Minibinder design against the Acinetobacter YCII-related domain-containing protein

Target sequence: MYIVELNYLQPLTAVDALLPQHIEWLQQHFAAGHFISAGAKQPRTGGMILVKDMPEAQLKSILQQDPFQQVAEYRINQVQFSRTGTGFEQLQHY

Starting binder sequence: MVEIEELKGKVVARIRLKGRRIFVILVRYEGDKSYNLQYDYNEKIVVFKVYDDENLIYEEEEDVGDLSEEELLRLAEEYYEEYKSR

Predicted complex (target, then binder):
Amino acid sequence: MYIVELNYLQPLTAVDALLPQHIEWLQQHFAAGHFISAGAKQPRTGGMILVKDMPEAQLKSILQQDPFQQVAEYRINQVQFSRTGTGFEQLQHY
Amino acid sequence: MVEIEELKGKVVARIRLKGRRIFVILVRYEGDKSYNLQYDYNEKIVVFKVYDDENLIYEEEEDVGDLSEEELLRLAEEYYEEYKSR
């Protein structure tokens, strides 16, 4: 699976102007089965997206559709989870 | 394509993605709340949205036809004032 970190490069006022379109993009890719989870960082300096395993070119194409490209930088880490707590075993199969 | 600018003291975004043309007005940003009006040039609808942090807590949609940016700025203010009056 991929762990995608967003770090905001613009004030939250600019980020929030794009937030409705960013959420629509998230919903599209949740519905498509690409995204596992997403959330804001604490403190709100960016966000995190958990993405199912896929070709890296496909992931990059998906990320280029994000309106937040104008206000954030993206860092991609790929991981295969080999260990999970009880009840979280699905994480090993993404 | 996304362009962010200031228009009459408000942050606005112009979004062109996959054949959609959308104009977003950030009406207010107060504490953890943001108040947005979005207009879809293709569908001719507005959607007023209120987020608490990043959670959508209110949404209202209206078919409005063709409106200018100035008209949309005025409409955004009206939606915010009506929402706050509740």

All structures and effects on binding here are computed by a model, not measured.

1. Swapping E to Y at position 54 of the starting binder, the first parent, gives a predicted loss in binding, and the swap is dropped. E54 sits in a loop, resting against target L19 and R44 and forming a salt bridge with the arginine. Tyrosine is bulkier and uncharged, so losing that pairing is a plausible cause, although the model cannot place the mutant reliably.

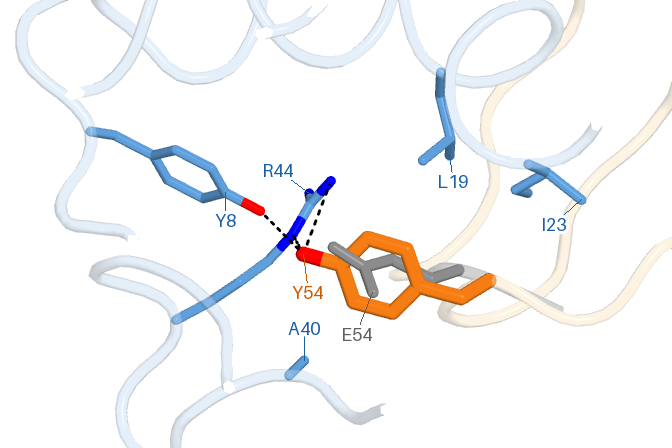
E to Y at position 54 beside target L19 and R44, with the old side chain gray, the new one orange and target residues blue. Only one of the repeated predictions is pictured each time, with dashes for its possible hydrogen bonds; the text follows the consensus of the predictions, so the two can differ.

2. A mutant with Y to E at position 51 and E to K at position 54 is far less likely to bind, by the model. In the parent, which stays, Y51 on strand 5 covers target L19, P20 and I23. Glutamate would bring charge to that nonpolar patch, while lysine at 54 would face the like charge of target R44. Either could hurt, and the mutant's pose is uncertain.

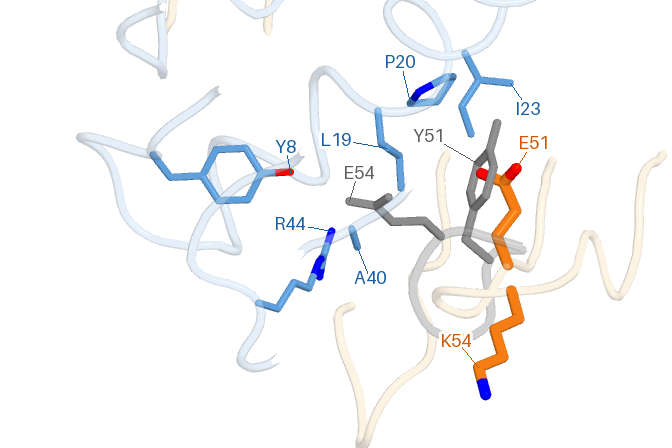
Y to E at position 51 and E to K at position 54, overlaid on the parent's pose near target L19, P20, I23 and R44.

3. Combining A to V at position 13 with E to Y at position 54 is predicted to impair binding, and neither is kept. Binder A13, on strand 2, touches target L18. Valine offers more nonpolar surface, but does not make up for the loss already seen with Y54 alone. No dependable pose shows how it would fit.

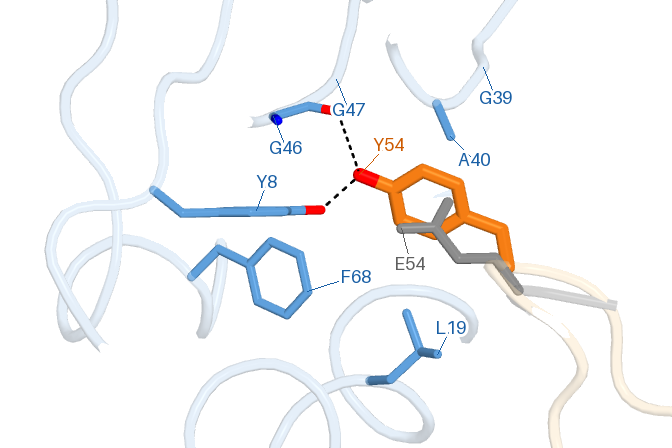
E to Y at position 54, with target Y8, L19, A40 and F68.

4. V to L at position 24 with Q to R at position 38 brings a predicted loss, leaving the parent in place. Binder V24, on strand 3, only grazes target A17 and Q21, while Q38 on strand 4 hydrogen bonds to Q21. The larger side chains may crowd this spot or break the bond, but their positions cannot be trusted.

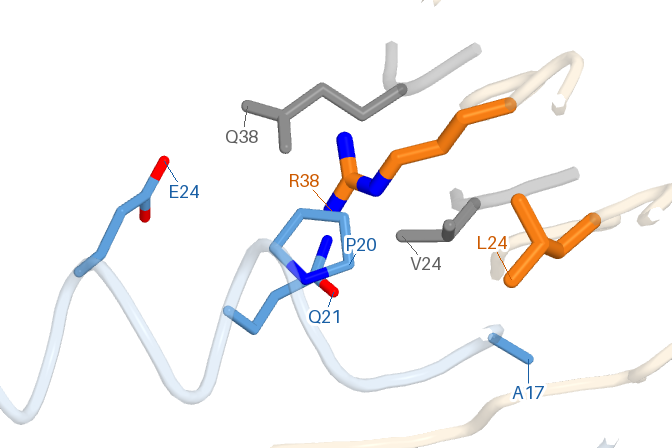
V to L at position 24 and Q to R at position 38, with target A17, P20, Q21 and E24.

5. I to W at position 15 and L to M at position 17 together give a large predicted loss and are discarded. Both lie on strand 2, where I15 meets target L18 and Q21, and L17 meets target P67. The replacements are still hydrophobic, so shape, perhaps the bulk of tryptophan, is a likelier problem than polarity. The model finds no convincing arrangement to confirm this.

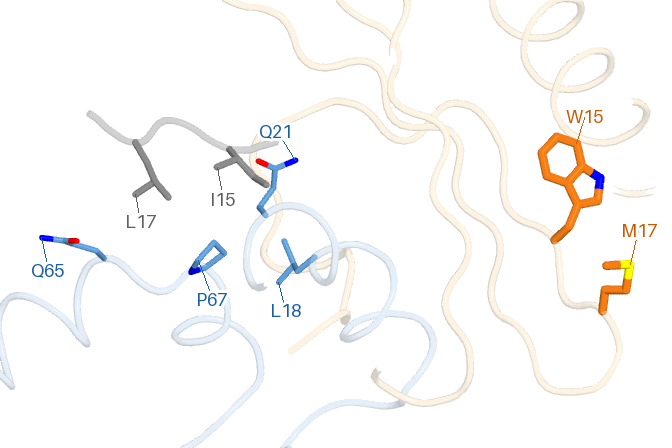
I to W at position 15 and L to M at position 17, overlaid on the parent's pose near target L18, Q21 and P67.

6. With I to T at position 15 and V to M at position 24, the mutant is less likely to bind, by the model, and the parent stands. Threonine offers target L18 less nonpolar surface than isoleucine does, and methionine needs more room near target A17 and Q21. The mutant's placement is unclear, and the two effects cannot be separated.

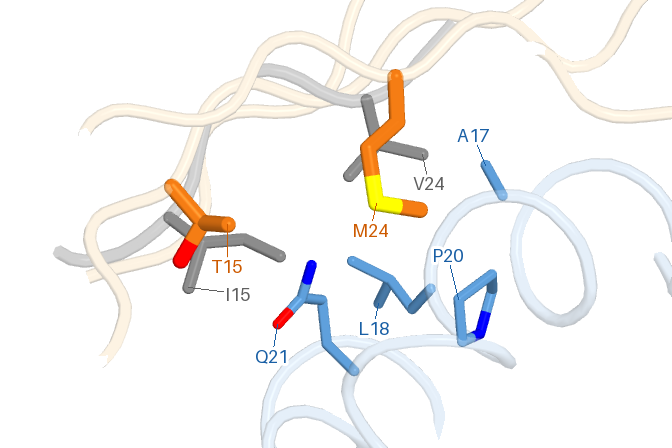
I to T at position 15 and V to M at position 24, with target A17, L18 and Q21.

7. The model predicts impaired binding for L to H at position 26 with E to F at position 54, so both are dropped. Binder L26, on strand 3, lies against target T13 and A17, which may suit leucine better than a polar ring. Phenylalanine, like tyrosine, cannot form a salt bridge with target R44. Both readings rest on the parent, as the mutant lacks a reliable pose.

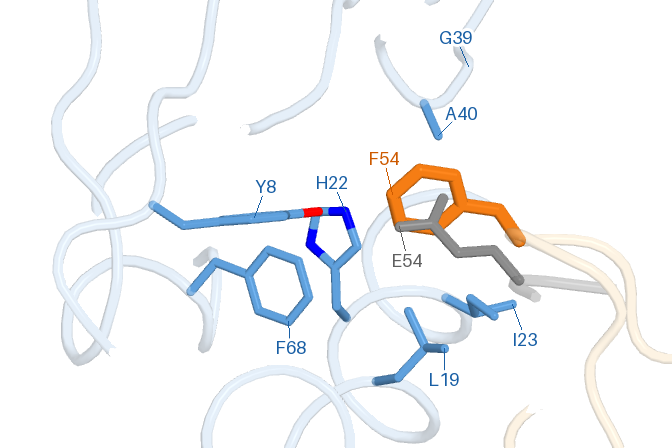
E to F at position 54, with target Y8, L19, I23 and A40.

8. N to R at position 36 gives a predicted loss and is not retained. The parent's compact N36, on strand 4, sits against target P20. Arginine's positive charge or long, flexible chain may be a poor match for the proline ring, though the model does not settle where it goes.

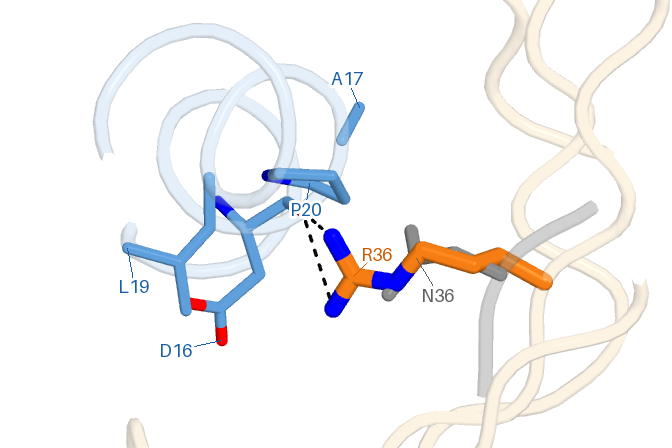
N to R at position 36, with target D16, A17, L19 and P20.

9. V to I at position 2 gives a large predicted gain, and this mutant becomes the parent. On strand 1, isoleucine touches the same target residues as valine: L18, P67 and Q70. Its extra carbon probably fills this largely nonpolar site better while keeping the branched shape that suits a strand. Elsewhere, binder L26 gains contact with target D16, and binder L17 eases away from target P67.

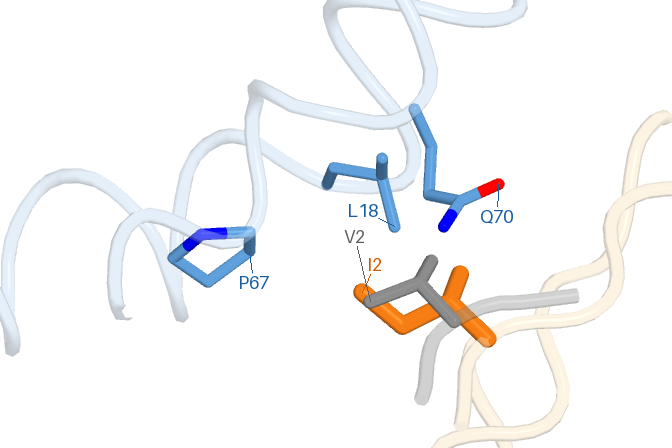
V to I at position 2, with target L18, P67 and Q70.

10. I to E at position 15 with E to A at position 54 is predicted to impair binding severely, and the parent is kept. In this parent, E54 hydrogen bonds to target Y8, leans on L19 and A40, and pairs with R44. Alanine cannot make those polar contacts, and glutamate at 15 would put charge against target L18. Both are plausible costs, unconfirmed by any firm pose.

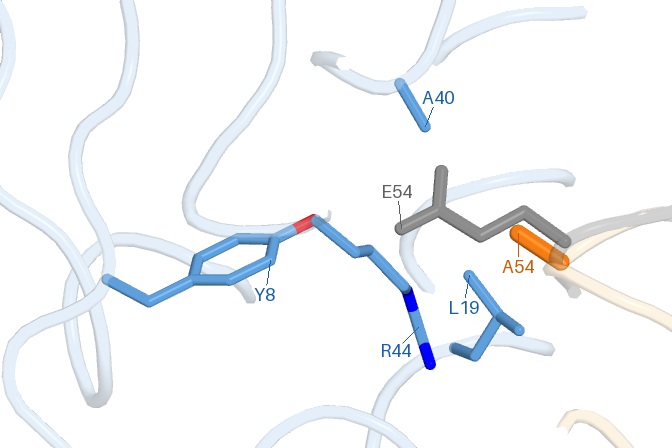
E to A at position 54, overlaid on the parent's pose near target Y8, L19, A40 and R44.

11. L to R at position 17 makes the mutant far less likely to bind, by the model, so the parent is unchanged. Binder L17 now only brushes target P67, and the arginine mutant cannot be placed with confidence. So slight a contact does not explain so large a loss.

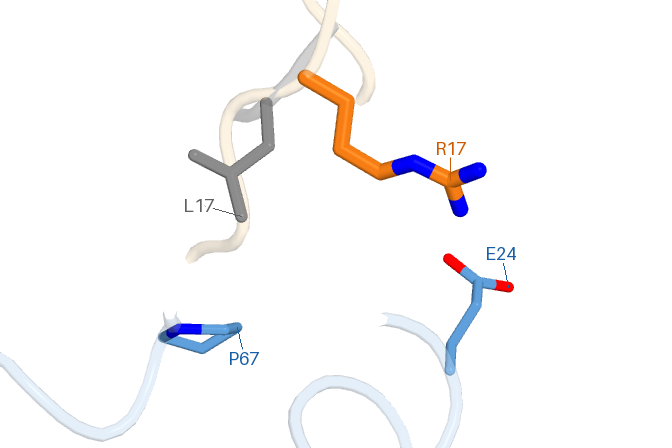
L to R at position 17, overlaid on the parent's pose near target E24 and P67.

12. L to R at position 17 with K to Q at position 49 is predicted to improve binding, and both swaps pass into the parent. R17 donates a hydrogen bond to the backbone of target Q65, which a leucine side chain cannot do, and binder Q38 gains contact with target P20. Since R17 alone gives a predicted loss, Q49 makes the difference in this setting. Yet this strand 5 position hardly reaches P20 before or after. Removing a positive charge may offset the added one, but the contacts do not settle it.

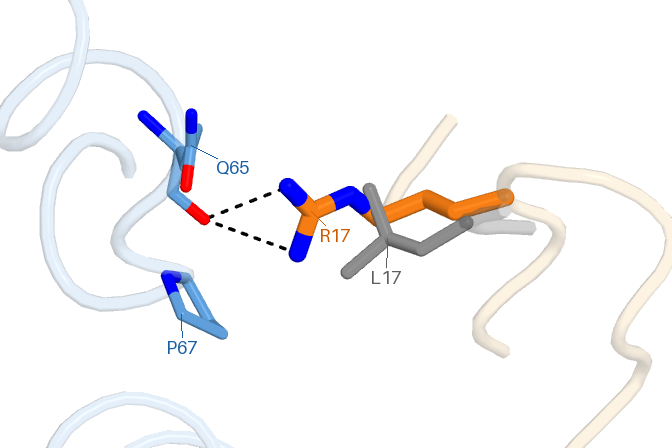
L to R at position 17, with target Q65 and P67.

13. I to E at position 2 and I to R at position 15 produce a large predicted loss and are rejected. Both isoleucines press on target L18, with I2 also reaching target P67 and Q70. Burying charged groups in this cluster is probably costly, although the model gives no trustworthy picture of the mutant complex.

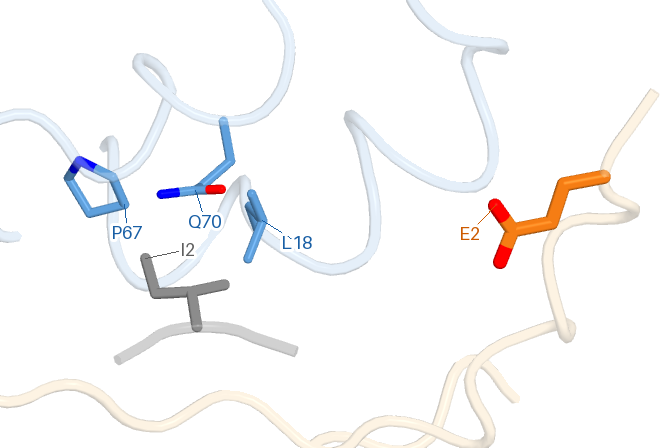
I to E at position 2, overlaid on the parent's pose near target L18, P67 and Q70.

14. With Y to K at position 29 and N to Y at position 36, the mutant is more likely to bind, by the model, and becomes the parent. On strand 3, Y29 rests on target L12 and T13, whereas K29 forms a salt bridge with target D16, despite the like charge of target R44 nearby. Y36 keeps the contact with target P20, lies against D16 and hydrogen bonds to its backbone. This hold on D16 seems to outweigh the contacts lost between binder V24, L26 and S34 and target A17, T13 and D16, respectively. Neither swap can be credited alone.

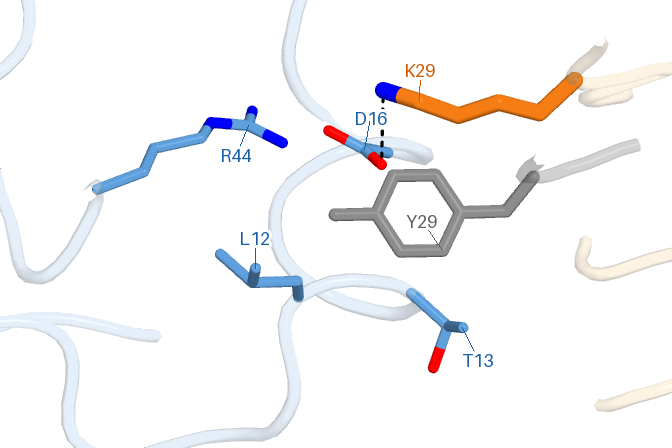
Y to K at position 29, with target L12, T13, D16 and R44.

15. I to T at position 15 with R to K at position 17 is predicted to impair binding greatly, and neither is adopted. T15 still touches target Q21 but loses L18. The parent's R17 hydrogen bonds to the backbone of target Q64 and Q65, while K17 turns to a salt bridge with target E24. Binder I2 gains a backbone hydrogen bond to target Q70, and binder V11 leaves target T13. The new polar contacts apparently cannot replace what is lost.

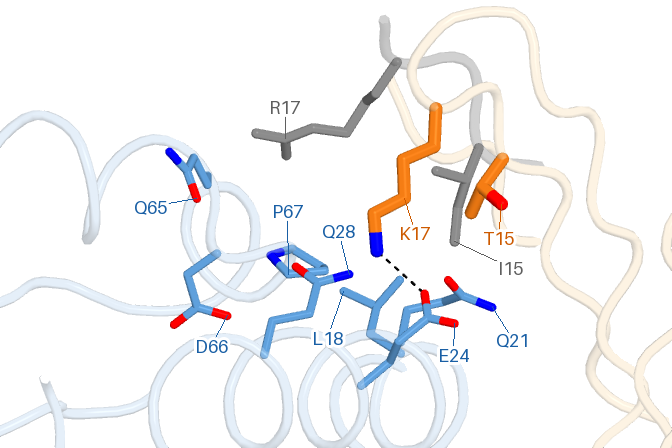
I to T at position 15 and R to K at position 17, with target L18, Q21, E24 and Q65.

16. I to V at position 15 with K to R at position 29 leaves predicted binding about the same, so the parent stays. The shorter V15 only skims target L18 and Q21. R29 keeps the salt bridge to target D16 and adds packing there, still close to target R44. Both swaps preserve the side chain's chemistry, so each may be tolerated, or their effects may cancel.

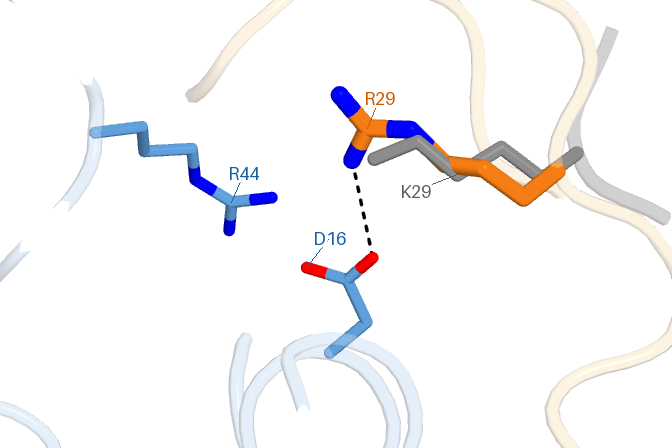
K to R at position 29, with target D16 and R44.

The best design is mutant 14, which the model finds far more likely to bind than the start. It carries V to I at position 2, L to R at 17, Y to K at 29, N to Y at 36 and K to Q at 49.

Final binder sequence: MIEIEELKGKVVARIRRKGRRIFVILVRKEGDKSYYLQYDYNEKIVVFQVYDDENLIYEEEEDVGDLSEEELLRLAEEYYEEYKSR

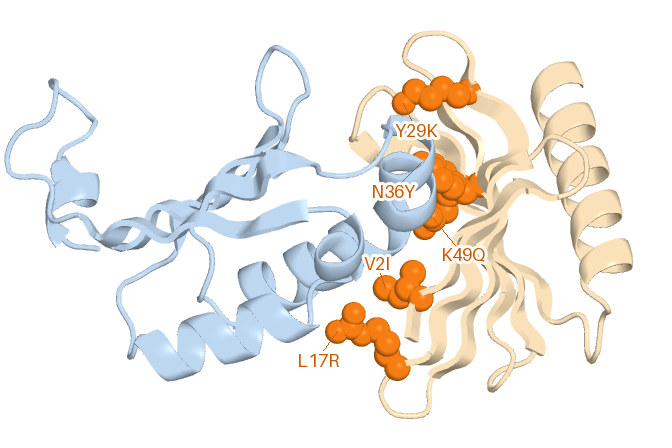
The final complex, with the target pale blue, the binder pale orange and side chains that differ from the start as orange spheres.

The predictions favor a binder that surrounds target L18 with branched nonpolar side chains at positions 2, 4 and 15. Isoleucine at 2 has the clearest support, while I4 is untested. Every mutant with a polar, charged or very bulky residue at 15 gives a predicted loss, though each also carries a second swap.

Around that core, they favor arginine at 17 reaching the backbone of target Q64 and Q65, accompanied by glutamine at 49. They also favor a positive side chain at 29 facing target D16, together with tyrosine at 36 over D16 and P20. Arginine at 36 is disfavored, as is R17 while K49 remains.

The rest of the modelled interface pairs binder V11 with target T13, binder R20 with target E24, binder Q38 with target P20 and Q21, and binder Y51 with target P20 and I23. Mutants that include a charged residue at 38 or 51 fare poorly. The predictions also favor keeping glutamate at 54 over an aromatic residue, lysine or alanine, although in the final complex it rests only on target L19, so its earlier salt bridge may not be the whole reason.